The binder covers a mostly helical patch on a dinitrogenase iron-molybdenum cofactor biosynthesis domain-containing protein from Bacteroidota. We work from modeled complexes of the two proteins, so every structure and binding outcome is computed, not measured.

The target sequence: MKIAIPCVQPSASALVDDRFGRCAYFAFYDEETQQTTFVENPAAQSNEGAGPAAAQFVVSQGAEAVAARQLGPKVTSLLQSLSVRFIELNEADLTIDRVIGLF

The starting design, an 83-residue minibinder: SLEQELQRLKRRHREGLREFLEEAEERGEEDEDAEGFYRAALRVIIQHHYDQIRRLLQNPRLSPRVRRLAEEERDEARRALQQ

Structure prediction before any mutation:
Amino acid sequence: MKIAIPCVQPSASALVDDRFGRCAYFAFYDEETQQTTFVENPAAQSNEGAGPAAAQFVVSQGAEAVAARQLGPKVTSLLQSLSVRFIELNEADLTIDRVIGLF
Amino acid sequence: SLEQELQRLKRRHREGLREFLEEAEERGEEDEDAEGFYRAALRVIIQHHYDQIRRLLQNPRLSPRVRRLAEEERDEARRALQQ
């Protein structure tokens, strides 16, 4: 399963970004290969529709789940219709490597 | 089988789209600004389906029958994106 995680910097020691649509980066963790890649979020600079644009981006990268601190109800609904699971993170100030350790 | 994969893609798209439209109708009644979001999100859902079908069509093992069915699905999604 490939999991998208919004993050503030392209590093495993970086914090999860509380923003989904306008997060700075996404970390993509692949459970099968146990590899993590970091990609700048192309939707962060969108004038409008950052949420849908970010959802389209993570799906285009093969994500099957999004692990995030919070998602707006409209973004949550969109991800559900795309068959992307929302994994809610219940702890503040998590780093990417700590989130990966949950899987 | 590749035909089973095509039918799975079609089923998931239809179910996801229906659920999305139901939720959008309920929430859209409360917030006029949400219309822009739902229009963009609808395009994302359809584009995703289109891309999945195109990926399936790249498989050289498709039978002529399954290829024709997948092409019809692709063309329907393309037409929806042009609206």

The patch includes the target's nonpolar P52, V59, V75, L78 and L82, along with P73, K74, S77, S81 and Q56. The binder meets it with its first and second helices. Every mutation is in the binder, and each variant is made from and compared with the baseline, the best design so far.

## Position 44

Does V44I strengthen binding to the target? No, predicted binding gets weaker. On the second helix, isoleucine touches the same target residues as valine: P52, Q56 and L82. But the binder's A40, a turn away, loses contact with P52. The extra carbon finds no new partner and may nudge the helix away.

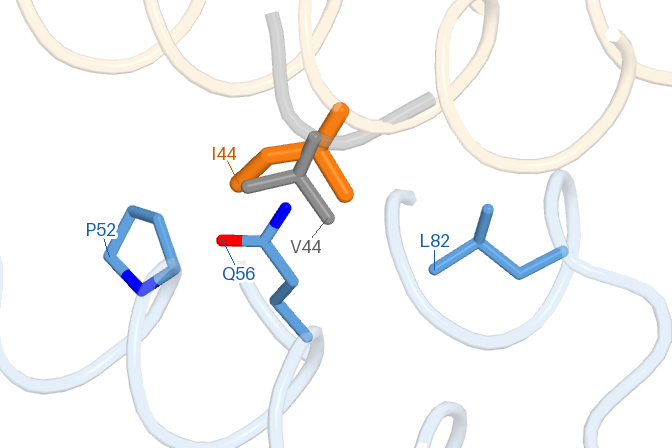
V44I beside the target's P52, Q56 and L82, with the old side chain gray, the new one orange and target residues blue. The close-ups each come from a single predicted structure, whose polar contacts are dashed; only those that persist from model to model count as bonds in the text.

## Position 38

Is Y38I stronger or weaker? Neither; its predicted binding is about equal. The second-helix tyrosine rests against the target's K74, while the shorter isoleucine has no lasting contact. Elsewhere, the binder's F20 gains the target's S77 and its I45 loses L82. The tyrosine contact seems dispensable, and we keep the baseline.

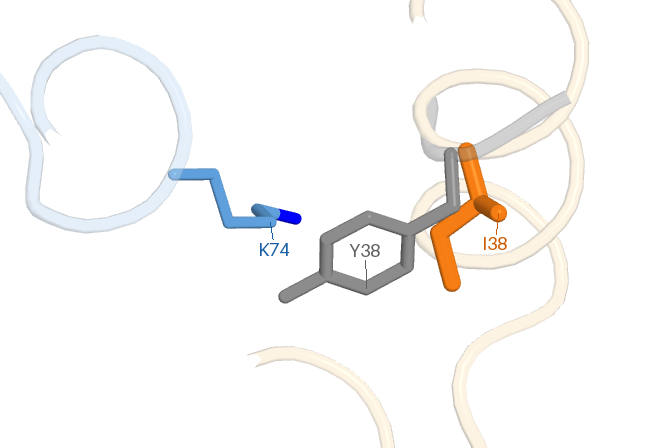
Y38I with the target's K74.

## Positions 16 and 41

Would G16Q with A41V compromise the binder's hold? Yes, severely: the prediction cannot settle on a bound arrangement. G16, on the first helix, grazes the target's S81, and A41, on the second, lies against L78. Both mutations add bulk where the chains come close, so crowding is plausible, though we cannot blame either alone.

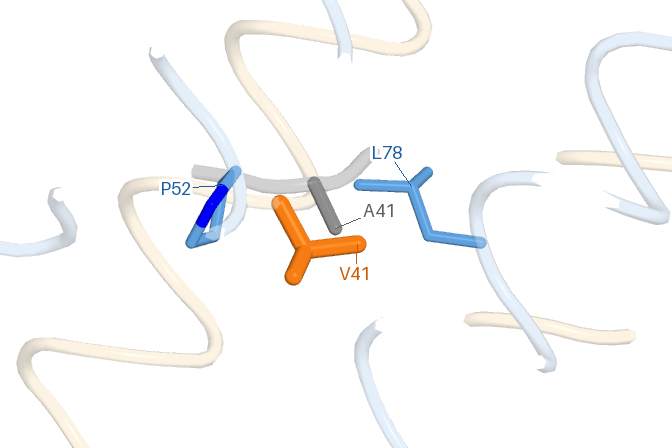
A41V with the target's P52 and L78.

## Position 40

Is A40H predicted to improve on the baseline? No, it is roughly equal. The second-helix alanine touches the target's P52, and histidine keeps that contact while reaching A53. There appears to be room for a ring here, but little reward, so alanine stays.

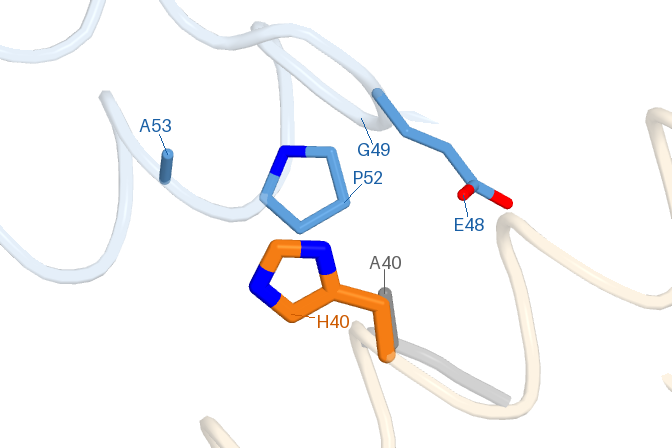
A40H near the target's E48, G49, P52 and A53.

## Positions 20, 37, 41 and 44

Do F20L, F37E, A41S and V44P together impair binding? Yes, predicted binding is badly impaired, with no reliable placement on the target. In the baseline, F20 and A41 meet the target's L78, F37 covers P52, K74 and V75, and V44 touches P52, Q56 and L82. The variant removes two aromatic rings, brings polar groups to a greasy surface and puts proline, a helix breaker, in the second helix. Any of these could be responsible.

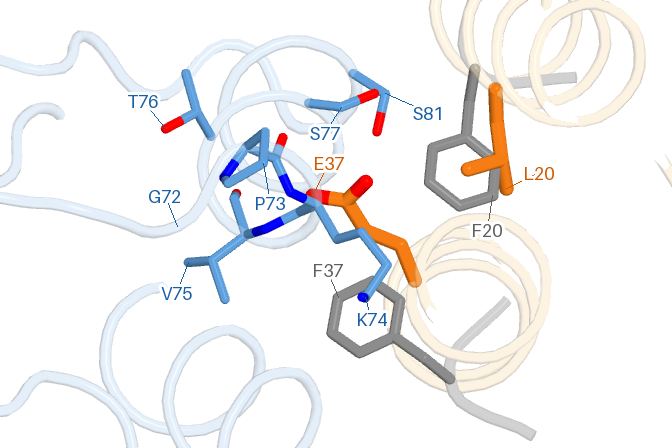
F37E and F20L, with the variant laid onto the earlier design's pose, near target residues including K74, V75, S77 and S81.

## Positions 12 and 41

Suppose we are ordering R12Y with A41I: should we expect better or worse binding? Far worse, and no convincing complex emerges. R12, on the first helix, only brushes the target's S83, whereas A41 sits directly against L78. A branched side chain at 41 again accompanies a large loss, which suggests limited space, although the tyrosine may contribute.

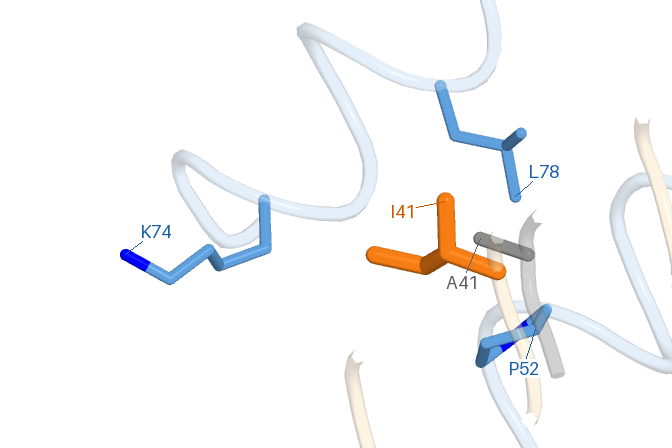
A41I with the target's P52, K74 and L78.

## Positions 37 and 40

Does F37L with A40V strengthen binding? No, predicted binding is far weaker, and the binder's position becomes uncertain. Both original residues touch the target's P52, and F37 also spans K74 and V75. Leucine lacks that broad, flat ring. Since position 40 tolerates histidine, suspicion falls on F37L, but valine branches close to the backbone and could do its own harm.

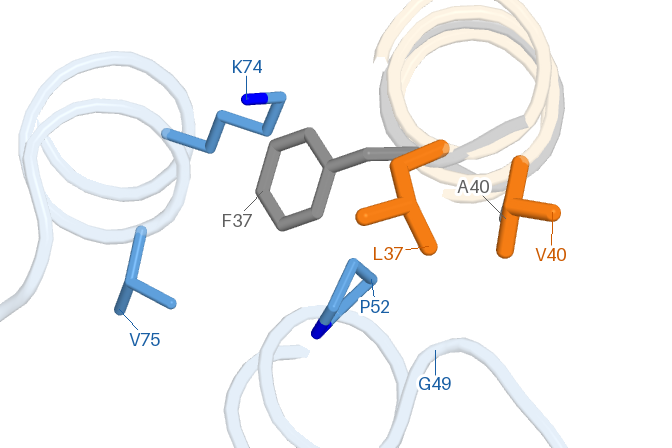
F37L and A40V among the target's G49, P52, K74 and V75.

## Positions 41 and 72

Which word fits A41G with E72Q, stronger or weaker? Stronger, in the prediction. Alanine presses on the target's L78, while glycine only skims L78 and P52, and the binder's F37 now reaches L78. Removing a methyl group may let the ring settle closer, which fits the poor showing of every variant with a larger residue at 41. Position 72, on the third helix, has no stable target contact before or after, though its share cannot be separated. Both mutations enter the baseline.

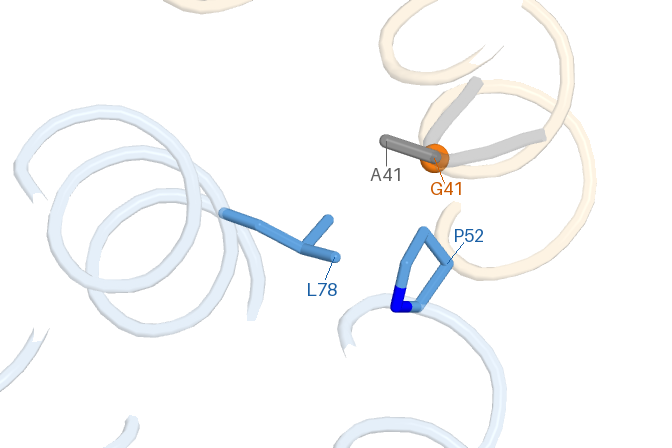
A41G with the target's P52 and L78.

## Positions 23, 29, 38 and 45

Would E23D, E29D, Y38M and I45M together loosen the hold? Yes, greatly, according to the model, and the binder shifts on the target. On the second helix, I45 touches the target's L78, S81 and L82, but methionine keeps only L78, and M38 lets go of K74. On the first helix, E23 hydrogen-bonds to S77, whereas D23 merely grazes P73, K74 and S77. Position 29, in a loop, makes no steady contact either way.

The binder's R12 gains a hydrogen bond to S83. However, S81 loses both the baseline's backbone hydrogen bond from G16 and its contact with F20, and F37 leaves L78. Flexible methionine may brace the interface less well than isoleucine, but no mutation is isolated here.

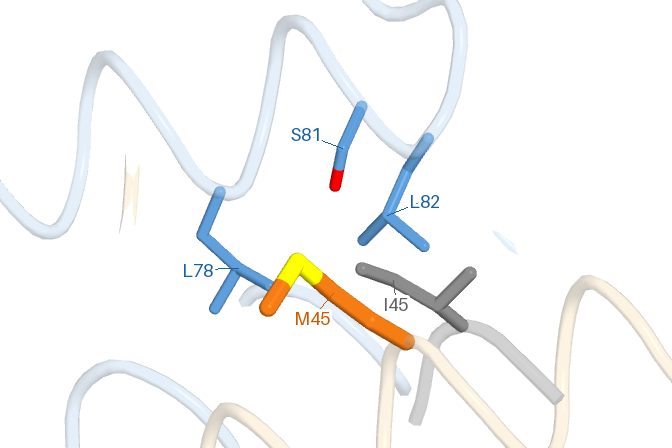
I45M with the target's L78, S81 and L82.

## Position 16

Is G16Y predicted to be an improvement? No, a step backward. Tyrosine lies against the target's S81, but glycine's backbone hydrogen bond to that serine disappears. The binder's F20 also loses S81, and I45 loses L82. Having no side chain probably lets the first helix approach closely, consistent with the earlier loss in the variant containing G16Q.

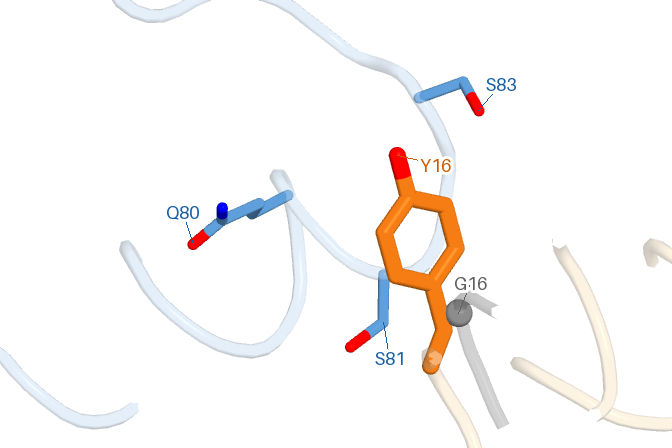
G16Y near the target's Q80, S81 and S83.

## Positions 25, 26, 47 and 80

Do E25A, E26A, Q47R and A80K together impair binding? No, predicted binding improves, and all four join the baseline. Binder positions 25 and 26, on the first helix, and 80, on the third, have no persistent target contact in either form. At 47, on the second helix, arginine brushes the target's Q56 just as glutamine does. The contacts do not explain the gain. A more positive net charge, or alanine's preference for helices, might contribute.

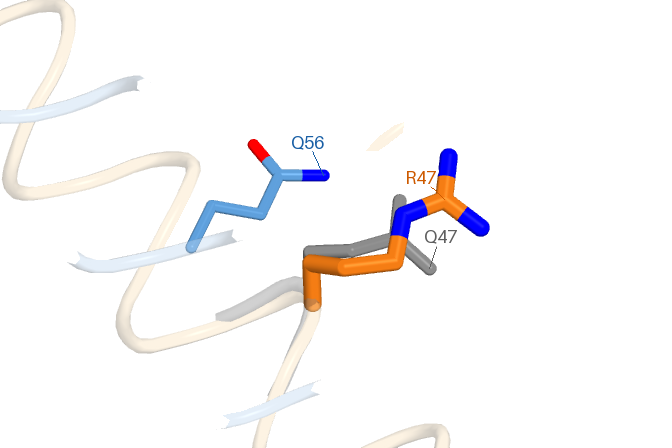
Q47R with the target's Q56.

## Position 37

If we order F37W, should we expect it to bind better or worse? Worse; predicted binding drops. Tryptophan touches the same target residues as phenylalanine: P52, K74, V75 and L78. The contacts alone give no reason for the drop, but the larger ring system may fit less comfortably in a space that phenylalanine already fills.

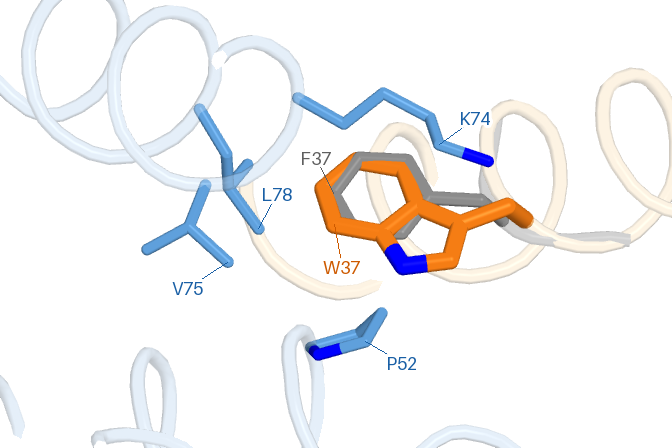
F37W among the target's P52, K74, V75 and L78.

## Positions 20 and 44

Does F20I with V44L strengthen binding? No, the model has it much weaker. On the first helix, F20 spans the target's L78 and S81, while isoleucine keeps only L78. At 44, leucine retains Q56 and L82 but trades P52 for A55 and L78. Both mutations preserve hydrophobic character, so shape is the likely problem, though we cannot divide the loss between them.

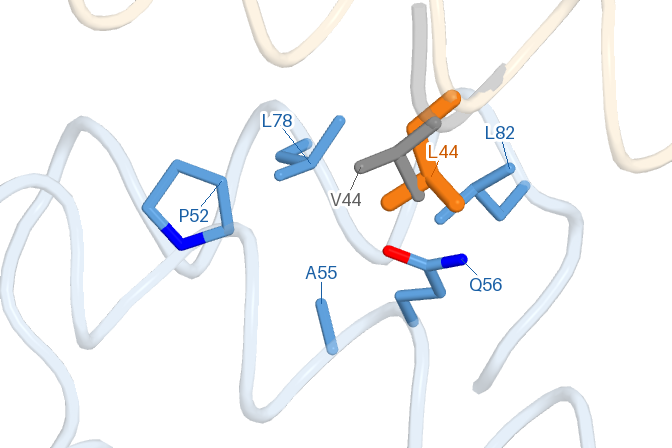
V44L with the target's P52, A55, Q56, L78 and L82.

## Position 23

Is E23D stronger or weaker? Stronger, as modeled, and it becomes the baseline. Going into this variant, E23 only grazes the target's S77. Aspartate hydrogen-bonds to that serine and nestles against it, and the binder's F20 gains contact with S77 too. The shorter side chain may hold its carboxylate more firmly beside the hydroxyl. The same mutation makes no such bond in the earlier, shifted variant, so its value seems to depend on the surrounding interface.

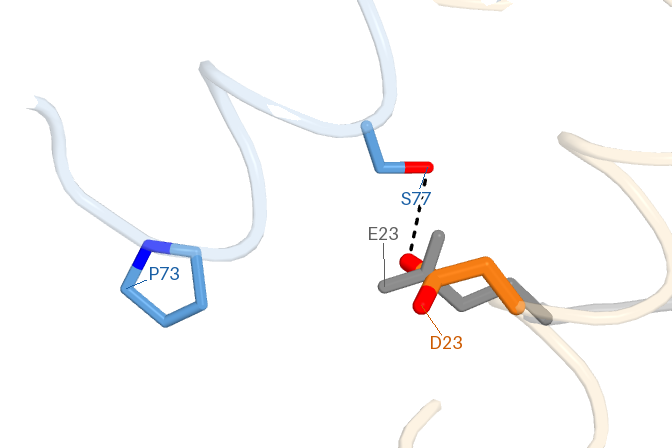
E23D with the target's P73 and S77.

## Positions 12, 19, 37 and 47

Would R12K, E19I, F37I and R47Q together compromise the hold? Yes, the predicted loss is large. Positions 12 and 47 keep their faint contacts with the target's S83 and Q56. On the first helix, E19 skims the target's Q80 and S81, while isoleucine settles on Q80. At 37, isoleucine retains P52 and K74 but gives up V75 and L78. The binder's V44 gains L78, yet both V44 and I45 lose L82, and F20 loses S81. The missing ring is a likely cause, though it is not tested alone here.

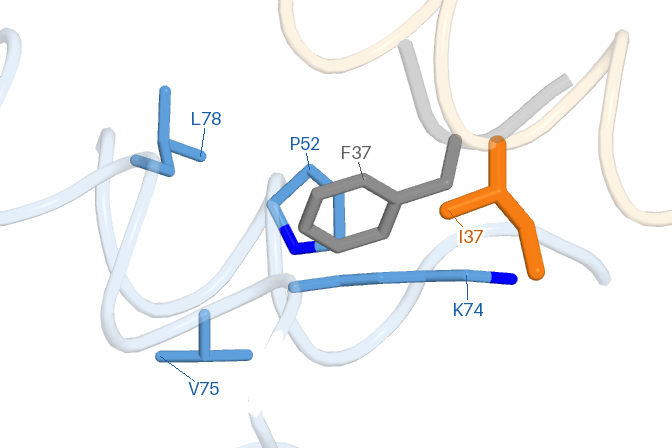
F37I with the target's P52, K74, V75 and L78.

## Position 47

Is R47Q alone predicted to improve on the baseline? No, it is roughly equal, and arginine stays. Either side chain only brushes the target's Q56. This suggests that position 47 explains little of the preceding loss, or of the earlier gain that includes Q47R.

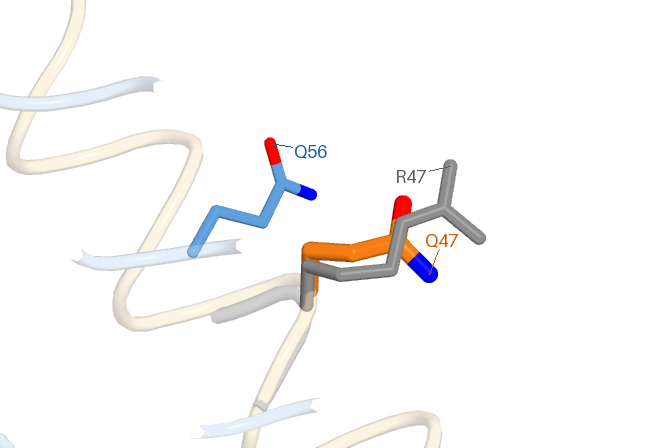
R47Q with the target's Q56.

## What the target wants

The best design carries E23D, E25A, E26A, A41G, Q47R, E72Q and A80K. It is predicted to bind far better than the starting design, with a confidently modeled interface.

Its sequence: SLEQELQRLKRRHREGLREFLEDAAARGEEDEDAEGFYRAGLRVIIRHHYDQIRRLLQNPRLSPRVRRLAEQERDEARRKLQQ

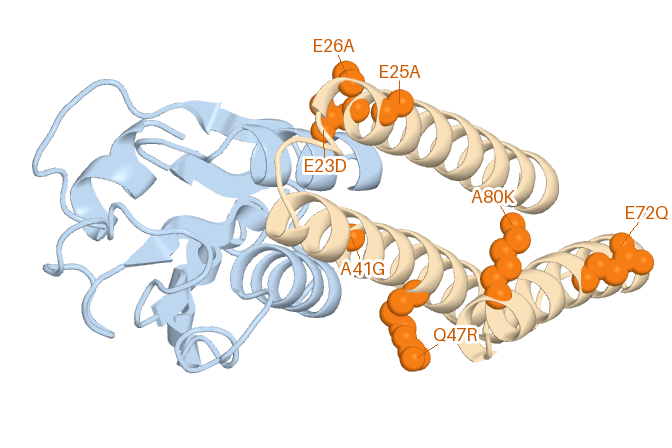
The final complex, with the target pale blue, the binder pale orange and side chains that differ from the start as orange spheres.

The predictions favor a closely fitted nonpolar center. The binder's F37 covers the target's P52, K74, V75 and L78, while F20 lies across S77, L78 and S81. Compact V44 meets P52, Q56 and L82, and branched I45 meets L78, S81 and L82. The evidence for 20 and 45 comes only from combined mutations.

Around that center, they favor glycine at binder position 16 for a backbone hydrogen bond to the target's S81, glycine at 41 to leave room near L78, and aspartate at 23 to bond with S77. The binder's R27 touches P73 and its H48 touches V59 and L82, but neither is varied. Positions 38, 40 and 47 tolerate the single substitutions tried.

The predictions argue against added bulk at 16, 41 and 44, and against replacing either phenylalanine, even with another hydrophobic residue. On this surface, they favor side chains that let both helices sit close to the target.